# Fitting an antibody to a VapC family toxin

A glutamate on one of the target's helices sits at the heart of this site, where an antibody arginine pairs with its charge, a backbone segment hydrogen-bonds to it, and other side chains rest against it. The target is a VapC family toxin from a type II toxin-antitoxin system in Actinomycetota, possibly one domain of it, and the binder is an antibody Fv. All structures and binding effects here are computed, not measured.

Target sequence: MRSGRGTRESGMILVDTSVLVHAVGAEHPLREPGRALIEAVGAGTVAATTTVEVLQEFAHVRAQRRTRADAARLTRAYAALFDPLLRVDAEDLDIGLRLFTEHARLGCLDAVLAAASMRRQHITGIASADSAFGAVAEVTWHDLGDPDLGSILGLSV

Starting antibody: VH: QVQLQQPGAELVRPGASVKLSCKASGYAFKYYGLNWFKQRPDQGLEWIGRIYAGNGKTHYNQKFKDKAILTVDRSSSTAYMQLSSLTSEDSAVYYCTRMGLDLETFILYSYWGQGTSVTVSS VL: DVVMTQTPLSLPVSLGDQASISCRSSQTLLNSKGKNLLHWYLQKPGQSPKLLIYKASNRASGVPDRFSGSGSGTDFTLKISRVEAEDLGVYFCSQTREEPLTFGGGTKLEIK

Predicted complex (target, then binder):
Amino acid sequence: MRSGRGTRESGMILVDTSVLVHAVGAEHPLREPGRALIEAVGAGTVAATTTVEVLQEFAHVRAQRRTRADAARLTRAYAALFDPLLRVDAEDLDIGLRLFTEHARLGCLDAVLAAASMRRQHITGIASADSAFGAVAEVTWHDLGDPDLGSILGLSV
Amino acid sequence: QVQLQQPGAELVRPGASVKLSCKASGYAFKYYGLNWFKQRPDQGLEWIGRIYAGNGKTHYNQKFKDKAILTVDRSSSTAYMQLSSLTSEDSAVYYCTRMGLDLETFILYSYWGQGTSVTVSS
Amino acid sequence: DVVMTQTPLSLPVSLGDQASISCRSSQTLLNSKGKNLLHWYLQKPGQSPKLLIYKASNRASGVPDRFSGSGSGTDFTLKISRVEAEDLGVYFCSQTREEPLTFGGGTKLEIK
């Protein structure tokens, strides 16, 4: 029994496709922030997960830039890293489609991811390079380009 | 190649302060945290705290909050730990560390400085 | 603070023996994702600790497969299937489930 009042595993963030692509991608200002976030997830210092749908999008993007074998290998590695994945359901889709119609800059996959975040109290935000998430009032967007991101996410665990 | 360079030894007098350095190279310093540990002979490792190089934000073990001050100098990629009001209990080896992830294999490894041996008089 | 208790404190062996080291924590090291945030280190004389096993059962980069970790929750074991001279030193378990990060007291693996 912990001697204090520890209930420290209450929050988790979602990671979107942009983070996954930048972390393993070519030279880019967002590569090192992406790598740092993925490293923190692997070490367990940031509680994070993602969805099958995000991983499918990653695999599609990576296969267009590299080979299908490379994309599949990295996608399996990410799936293992983020295990257990967040399951998206029809209610997530319904709410996501409403967000999609309301926010012109928000793609449909991102809108459904935002909905999945909103519907779950244990999900505290979304890490992404896409500023479109910043327009959704009910979502806490952790900007991958924020110079303070690493300290912010390290504290949110 | 990630490296964390620490001076090998410091001899100091009781009541004094010492500022230990940890110079980082081979990675983008400002995106990562560094941890500090204390190890005395015949005792295990104790976590002192962590500092995020990007903005200098710290987390301290309560035991060390009045003993240690962690800082960074981003321009030189160097982390510092100042230990104050030194006593014989502060004689120890002090390490700076960070974890690494191989993005080809997604396997973790650790980077440790070589340690600084602090001796508080005799 | 999470208390980490290692047994034995000293483990004399002959080269080629199997070795087994226990680590117990005062509270669960499982996080909300069902991962055990328990790690094993080896410190050889005059050297910094080196990570051997992370999250209970994953070997770190460059660690031989004669090292294996097992256990869950509060009870963990490190096993060495055939001890070699390079394996001698002090083994520590550590936890990163809660701050402050804490370590076991160490197990010295030494020749009989």
């Amino acid at each position: 029994m912990r001697s204090g009042r520890g209930t420290r595993e209450s929050g988790m963030i979602l990671v979107d496709t942009s983070v996954l692509v930048h972390a393993v991608g070519a030279e880019h200002p967002l590569r090192e922030p992406g790598r740092a976030l993925i490293e923190a997830v692997g070490a367990g210092t940031v509680a994070a997960t993602t969805t099958v749908e995000v991983l499918q999008e990653f695999a599609h993007v990576r296969a267009q830039r590299r080979t299908r074998a490379d994309a599949a290998r990295l996608t399996r590695a990410y799936a293992a890293l983020f295990d257990p994945l967040l399951r998206v359901d029809a209610e997530d889709l319904d709410i996501g489609l409403r967000l999609f119609t309301e926010h012109a800059r928000l793609g449909c996959l991102d809108a459904v991811l935002a909905a999945a975040s909103m519907r779950r109290q244990h999900i505290t935000g979304i890490a992404s390079a896409d500023s479109a998430f910043g327009a959704v009032a009910e979502v806490t967007w952790h900007d991958l380009g924020d110079p303070d991101l690493g300290s912010i996410l390290g504290l949110s665990v | 190649q990630v490296q964390l360079q620490q001076p090998g030894a410091e001899l100091v007098r009781p009541g004094a302060s010492v500022k230990l350095s940890c110079k980082a190279s081979g990675y983008a310093f400002k995106y990562y945290g560094l941890n500090w540990f204390k190890q005395r002979p015949d005792q295990g490792l104790e976590w002192i705290g962590r500092i995020y190089a990007g903005n200098g934000k710290t987390h301290y073990n309560q035991k060390f909050k009045d003993k240690a001050i962690l800082t960074v100098d981003r321009s030189s990629s160097t982390a510092y730990m100042q230990l104050s009001s030194l006593t014989s209990e502060d004689s120890a080896v002090y390490y700076c560390t960070r974890m690494g992830l191989d993005l080809e294999t997604f396997i973790l490894y650790s980077y440790w400085g070589q340690g600084t041996s602090v001796t508080v008089s005799s | 603070d999470v208390v980490m208790t290692q047994t034995p404190l000293s483990l004399p062996v002959s080269l080629g023996d199997q070795a087994s080291i226990s680590c117990r924590s005062s509270q669960t090291l499982l996080n909300s994702k069902g991962k055990n945030l328990l790690h094993w280190y080896l410190q050889k004389p005059g050297q910094s600790p080196k990570l051997l096993i992370y999250k209970a059962s994953n070997r770190a980069s460059g660690v031989p497969d004669r090292f294996s970790g097992s256990g869950s929750g509060t009870d963990f074991t490190l096993k060495i299937s055939r001890v070699e001279a390079e394996d001698l030193g002090v083994y520590f378990c550590s936890q990163t489930r809660e701050e402050p990060l804490t370590f076991g007291g160490g197990t010295k693996l030494e020749i009989k």

That glutamate is target E39. Numbering runs sequentially along each chain, without a standard antibody scheme. Each mutant is compared with the parent sequence, the best design so far, and a substitution is carried forward only where stated.

## 1. Heavy-chain Y31->L

This CDR-H1 tyrosine lies against target E32 and P33. How does Y31->L affect predicted binding?

Neutral. The pose shifts, and leucine meets target E32, A36 and L153, while heavy-chain Y32 moves its hydrogen bond from target E32 to E39. The new contacts appear to make up for the old.

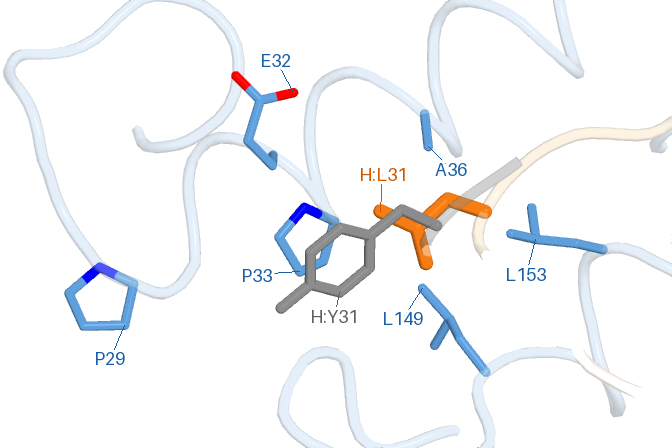
Heavy-chain Y31->L near target E32, P33, A36 and L153, with the old side chain gray, the new one orange and target residues blue. Throughout, dashed lines are the polar contacts of just the one model drawn; a bond that most other predictions lack is treated as absent in the text.

## 2. Heavy-chain Y52->Q

In CDR-H2, Y52 covers target G150 and S151. Suppose Y52->Q is introduced: what happens to binding?

Predicted binding falls sharply. Glutamine only grazes that stretch, and light-chain R97 loses its salt bridge to target E9. A flat ring probably covers these small residues better than a flexible, polar side chain.

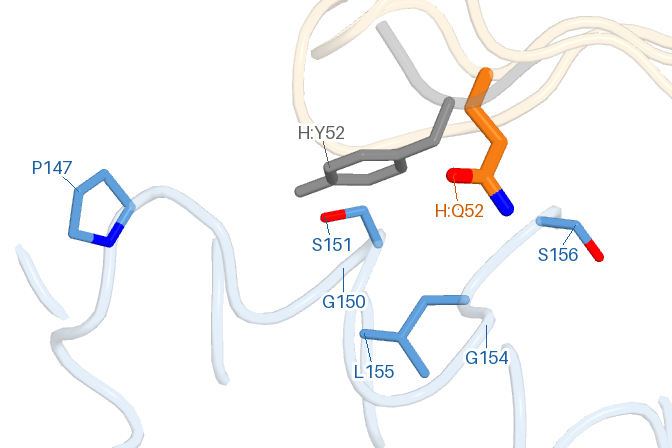
Heavy-chain Y52->Q beside target G150, S151, L155 and S156.

## 3. Heavy-chain L101->I

This CDR-H3 leucine nestles against target I38 and E39, and its backbone hydrogen-bonds to E39. Is L101->I beneficial, detrimental or neutral?

Detrimental, in the prediction. Isoleucine still touches E39 but loses I38 and the hydrogen bond, and the light-chain R97 salt bridge also goes. Branching nearer the backbone may spoil the loop's fit.

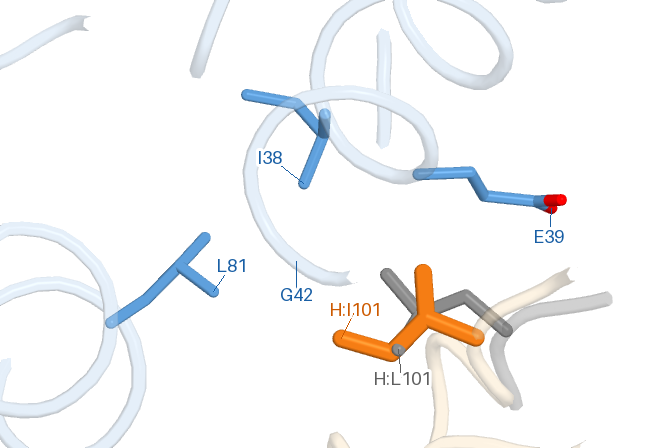
Heavy-chain L101->I beside target I38 and E39.

## 4. Heavy-chain Y32->V

In CDR-H1, Y32 hydrogen-bonds to target E32 and leans on A36 and E39. Is Y32->V expected to increase affinity?

No; little change is expected. Valine keeps only A36, while small contacts come and go elsewhere. The tyrosine's ring and hydrogen bond seem dispensable.

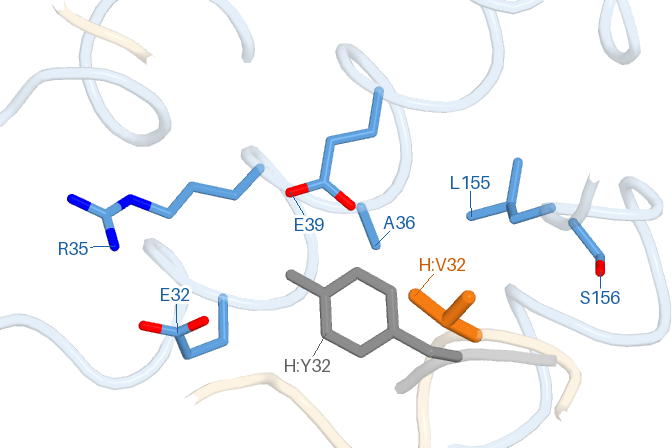
Heavy-chain Y32->V near target E32, A36 and E39.

## 5. Heavy-chain Y109->T

Y109, in CDR-H3, has no lasting contact with the target. Should Y109->T leave binding intact, or change it?

It changes predicted binding for the better, and this mutant becomes the parent sequence. Threonine makes no lasting contact either. Light-chain K35 settles against target D83 and heavy-chain Y52 slips off target S151, but neither explains the gain. An indirect effect on loop shape is possible.

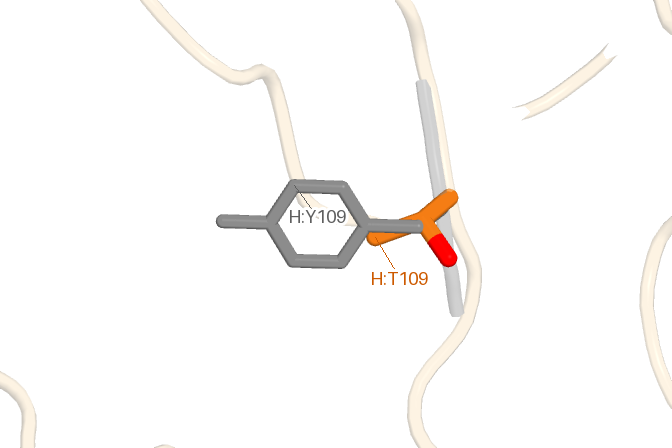
Heavy-chain Y109->T, with no target residue close enough to draw.

## 6. Light-chain L30->E

This CDR-L1 leucine makes no regular contact with the target. What is the predicted effect of L30->E?

Neutral. Glutamate finds no partner, which probably explains why the added charge matters little. Light-chain K35 eases away from target D83 at no evident cost.

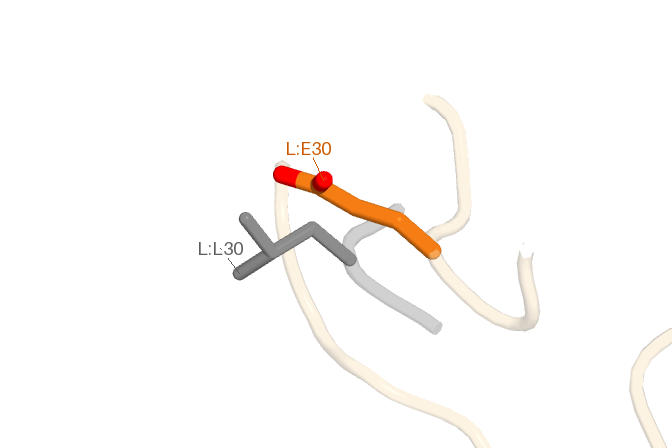
Light-chain L30->E, with no target residue within drawing range.

## 7. Heavy-chain K30->R

In CDR-H1, K30 only brushes target P147. What happens to binding if K30->R goes in?

Predicted binding stays put. Arginine keeps the positive charge and the same glancing contact, so the target likely sees little difference.

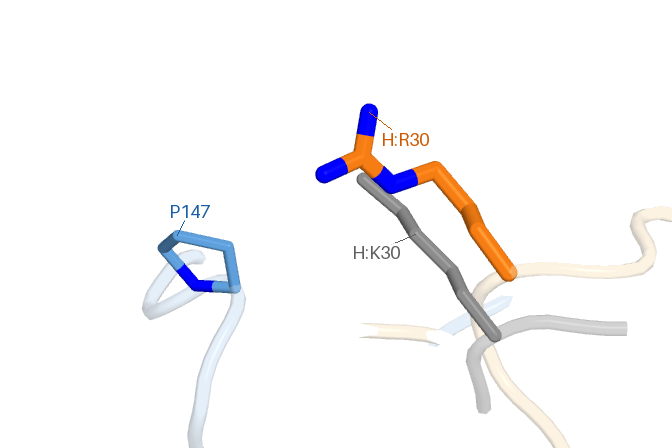
Heavy-chain K30->R near target P147.

## 8. Heavy-chain Y32->W

In the current parent sequence, Y32 rests on target A36 and E39. Which describes Y32->W: beneficial, detrimental or neutral?

Strongly detrimental, as modelled. Tryptophan touches the same residues, so the contacts alone do not explain the drop. Since the smaller valine is tolerated, the double ring may be too bulky beside this helix.

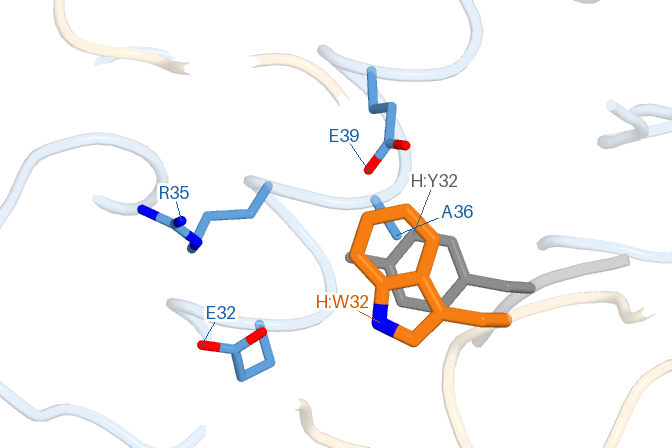
Heavy-chain Y32->W beside target A36 and E39.

## 9. Heavy-chain H59->S

H59, in CDR-H2, touches target R2. Is affinity expected to rise with H59->S?

No; it is expected to stay about level. Serine gives up that contact, while heavy-chain R50 picks up target S156. The histidine's hold on the target's N-terminal loop seems to contribute little.

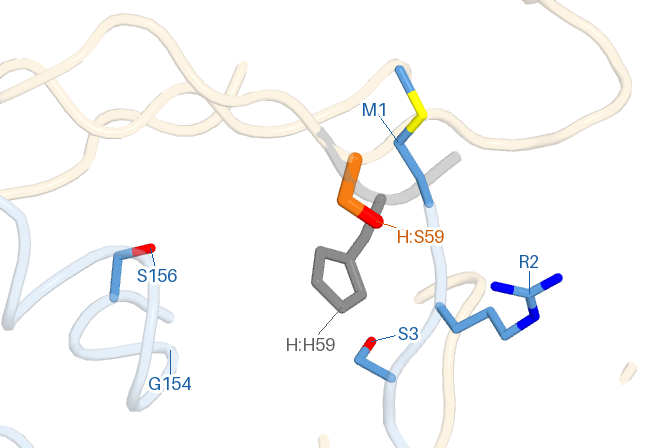
Heavy-chain H59->S near target R2 and S156.

## 10. Heavy-chain Y31->G

Y31 now sits against target E32, P33 and L149. Would Y31->G preserve binding or alter it?

It alters the prediction much for the worse. No reliable pose emerges, so the new contacts are unknown. Given that leucine serves here, the position may need a substantial side chain, or glycine may make CDR-H1 too flexible.

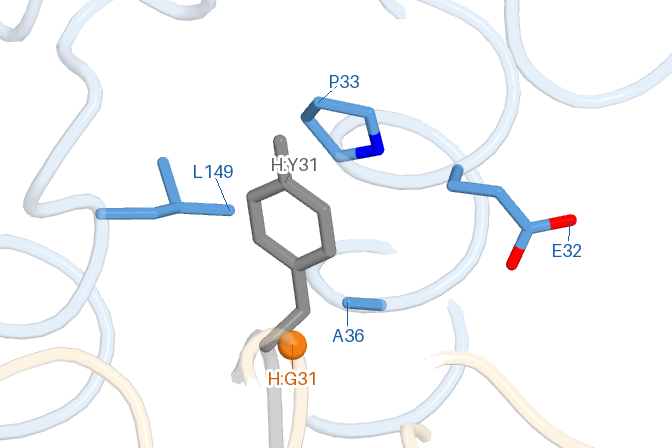
Heavy-chain Y31->G, laid onto the earlier design's pose, near target E32, P33 and L149.

## 11. Light-chain E99->D

This CDR-L3 glutamate lies against target R2. What does E99->D do to predicted binding?

Positive, and the mutant becomes the parent sequence. Aspartate forms a salt bridge with target R8, which heavy-chain R50 now also touches. The charge is unchanged, so the shorter side chain probably places it better for this arginine.

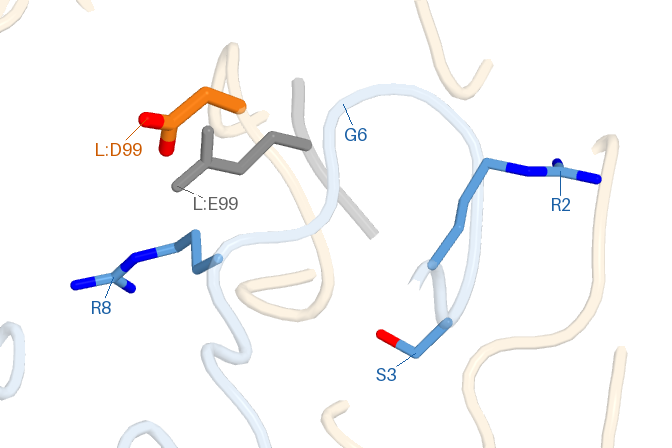
Light-chain E99->D near target R2 and R8.

## 12. Heavy-chain M99->W

At the start of CDR-H3, M99 touches target V157. With M99->W in place, what happens to binding?

Predicted binding increases, making this mutant the parent sequence. Tryptophan keeps V157 and extends to target E39 and A43. Heavy-chain F106 trades target L81 for V24, and heavy-chain R50 no longer rests on target R8. The broad ring likely fills space between the helix and the target's C-terminal end.

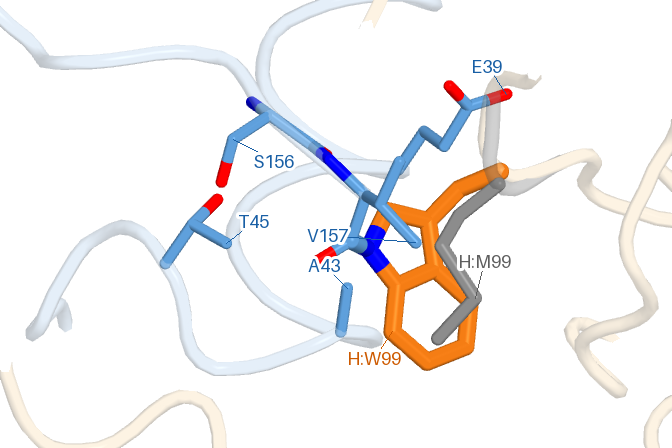
Heavy-chain M99->W beside target E39, A43 and V157.

## 13. Heavy-chain T97->L

T97, at the base of CDR-H3, has no consistent target contact. Does T97->L count as beneficial, detrimental or neutral?

Neutral, by prediction. Leucine also stays off the target. Heavy-chain W99 loses target E39 while heavy-chain Y52, N55 and F106 add contacts, and these shifts may cancel out.

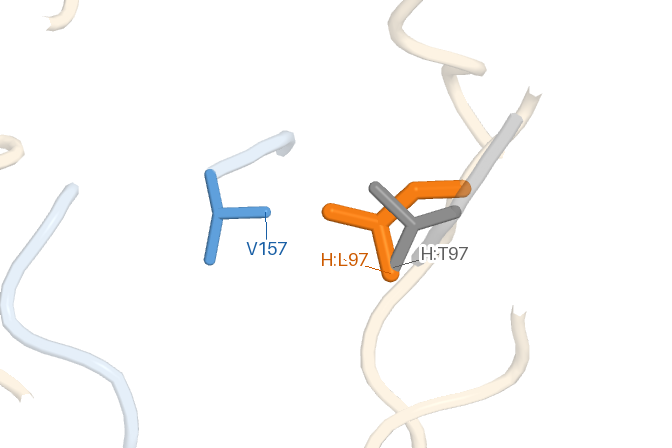
Heavy-chain T97->L, with target V157 nearby.

## 14. Light-chain L37->K

In CDR-L1, L37 rests on target G44, in the loop just past the E39 helix. Is L37->K expected to raise affinity?

No; a large decrease is expected. Lysine hydrogen-bonds to the G44 backbone, while heavy-chain W99 loses target E39. That loss also occurs harmlessly with heavy-chain T97->L, so a likelier cause is a charge held in a sheltered spot, where a hydrogen bond poorly replaces water.

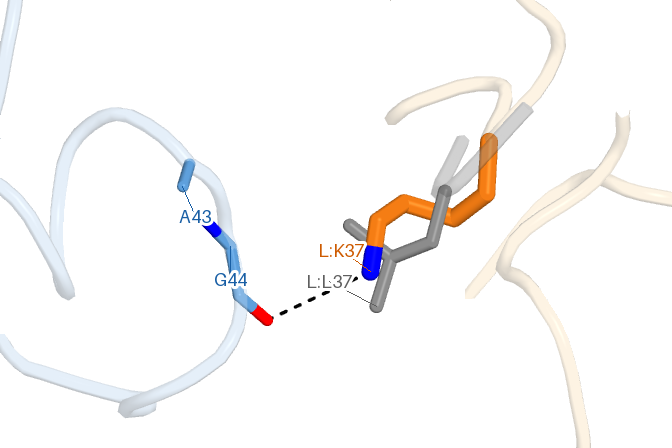
Light-chain L37->K beside target A43 and G44.

## 15. Heavy-chain K57->G

This CDR-H2 lysine just skims target S151. Should K57->G leave binding as it is, or change it?

It leaves predicted binding essentially intact. The faint contact disappears and the others hold, suggesting that this side chain adds little.

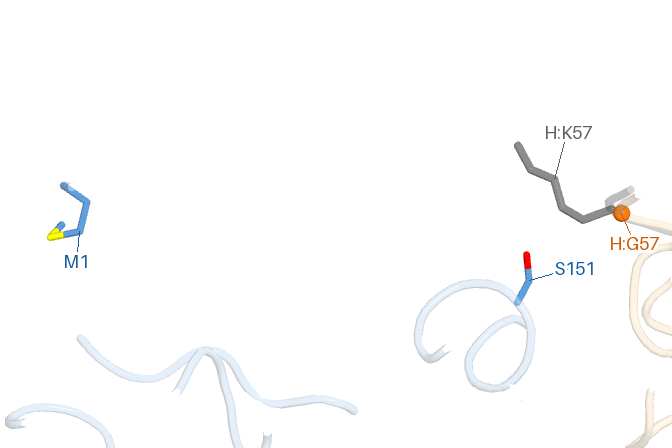
Heavy-chain K57->G near target S151.

## 16. Heavy-chain F106->Y

F106 reaches from CDR-H3 into a hydrophobic patch of target V24, A77 and Y78. What is the predicted effect of F106->Y?

Negative, and strongly so. Tyrosine keeps V24 and Y78 and adds a hydrogen bond to Y78, but loses A77. The hydroxyl probably displaces the ring or is costly to bury.

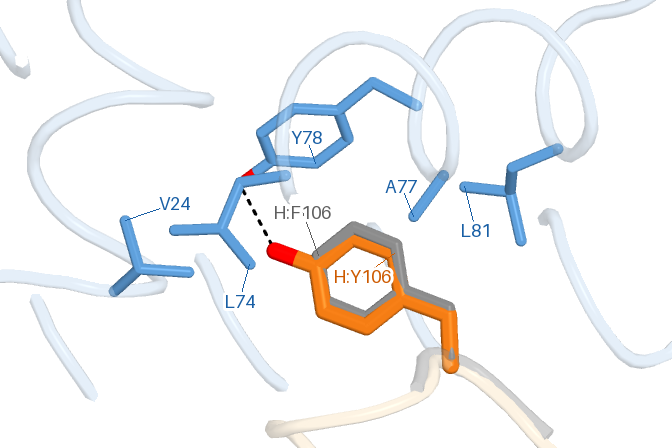
Heavy-chain F106->Y among target V24, A77 and Y78.

## The resulting antibody

The best design overall is mutant 12, carrying heavy-chain M99->W/Y109->T and light-chain E99->D. It is predicted to bind far better than the starting antibody, and its interface is modelled with confidence.

Final sequence: VH: QVQLQQPGAELVRPGASVKLSCKASGYAFKYYGLNWFKQRPDQGLEWIGRIYAGNGKTHYNQKFKDKAILTVDRSSSTAYMQLSSLTSEDSAVYYCTRWGLDLETFILTSYWGQGTSVTVSS VL: DVVMTQTPLSLPVSLGDQASISCRSSQTLLNSKGKNLLHWYLQKPGQSPKLLIYKASNRASGVPDRFSGSGSGTDFTLKISRVEAEDLGVYFCSQTREDPLTFGGGTKLEIK

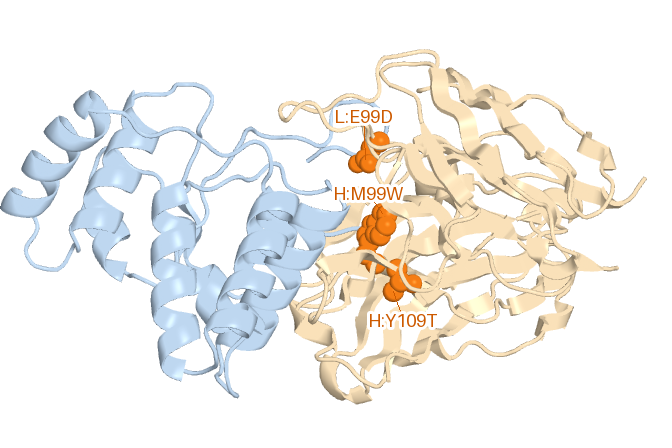
The whole final complex, with the target pale blue, the binder pale orange and side chains that differ from the start shown as orange spheres.

## What this target wants from a binder

The predictions favor a close fit of CDR-H3 around target E39. Heavy-chain R98 supplies the salt bridge, though no mutant tests it. Leucine is preferred to isoleucine at heavy-chain 101, where it reaches target I38 and its backbone bonds to E39. Tryptophan is preferred to methionine at heavy-chain 99, spanning target E39, A43 and V157. Away from the contacts, threonine is favored over tyrosine at heavy-chain 109, for unclear reasons.

Around this center, the models favor nonpolar or aromatic cover: heavy-chain F106 on target V24, A77 and Y78, heavy-chain Y52 over target G150 and S151, and light-chain L37 on target G44. Heavy-chain 31 accepts tyrosine or leucine, and heavy-chain 32 accepts tyrosine or valine. At the target's N-terminal loop, aspartate at light-chain 99 is the preferred partner for target R8. The substitutions tried at heavy-chain 30, 57, 59 and 97 and light-chain 30 make little predicted difference.

The predictions argue against glycine at heavy-chain 31, tryptophan at heavy-chain 32 and glutamine at heavy-chain 52. They also argue against trading nonpolar packing for a hydrogen bond: tyrosine at heavy-chain 106 and lysine at light-chain 37 each gain such a bond, yet each is predicted to bind far worse.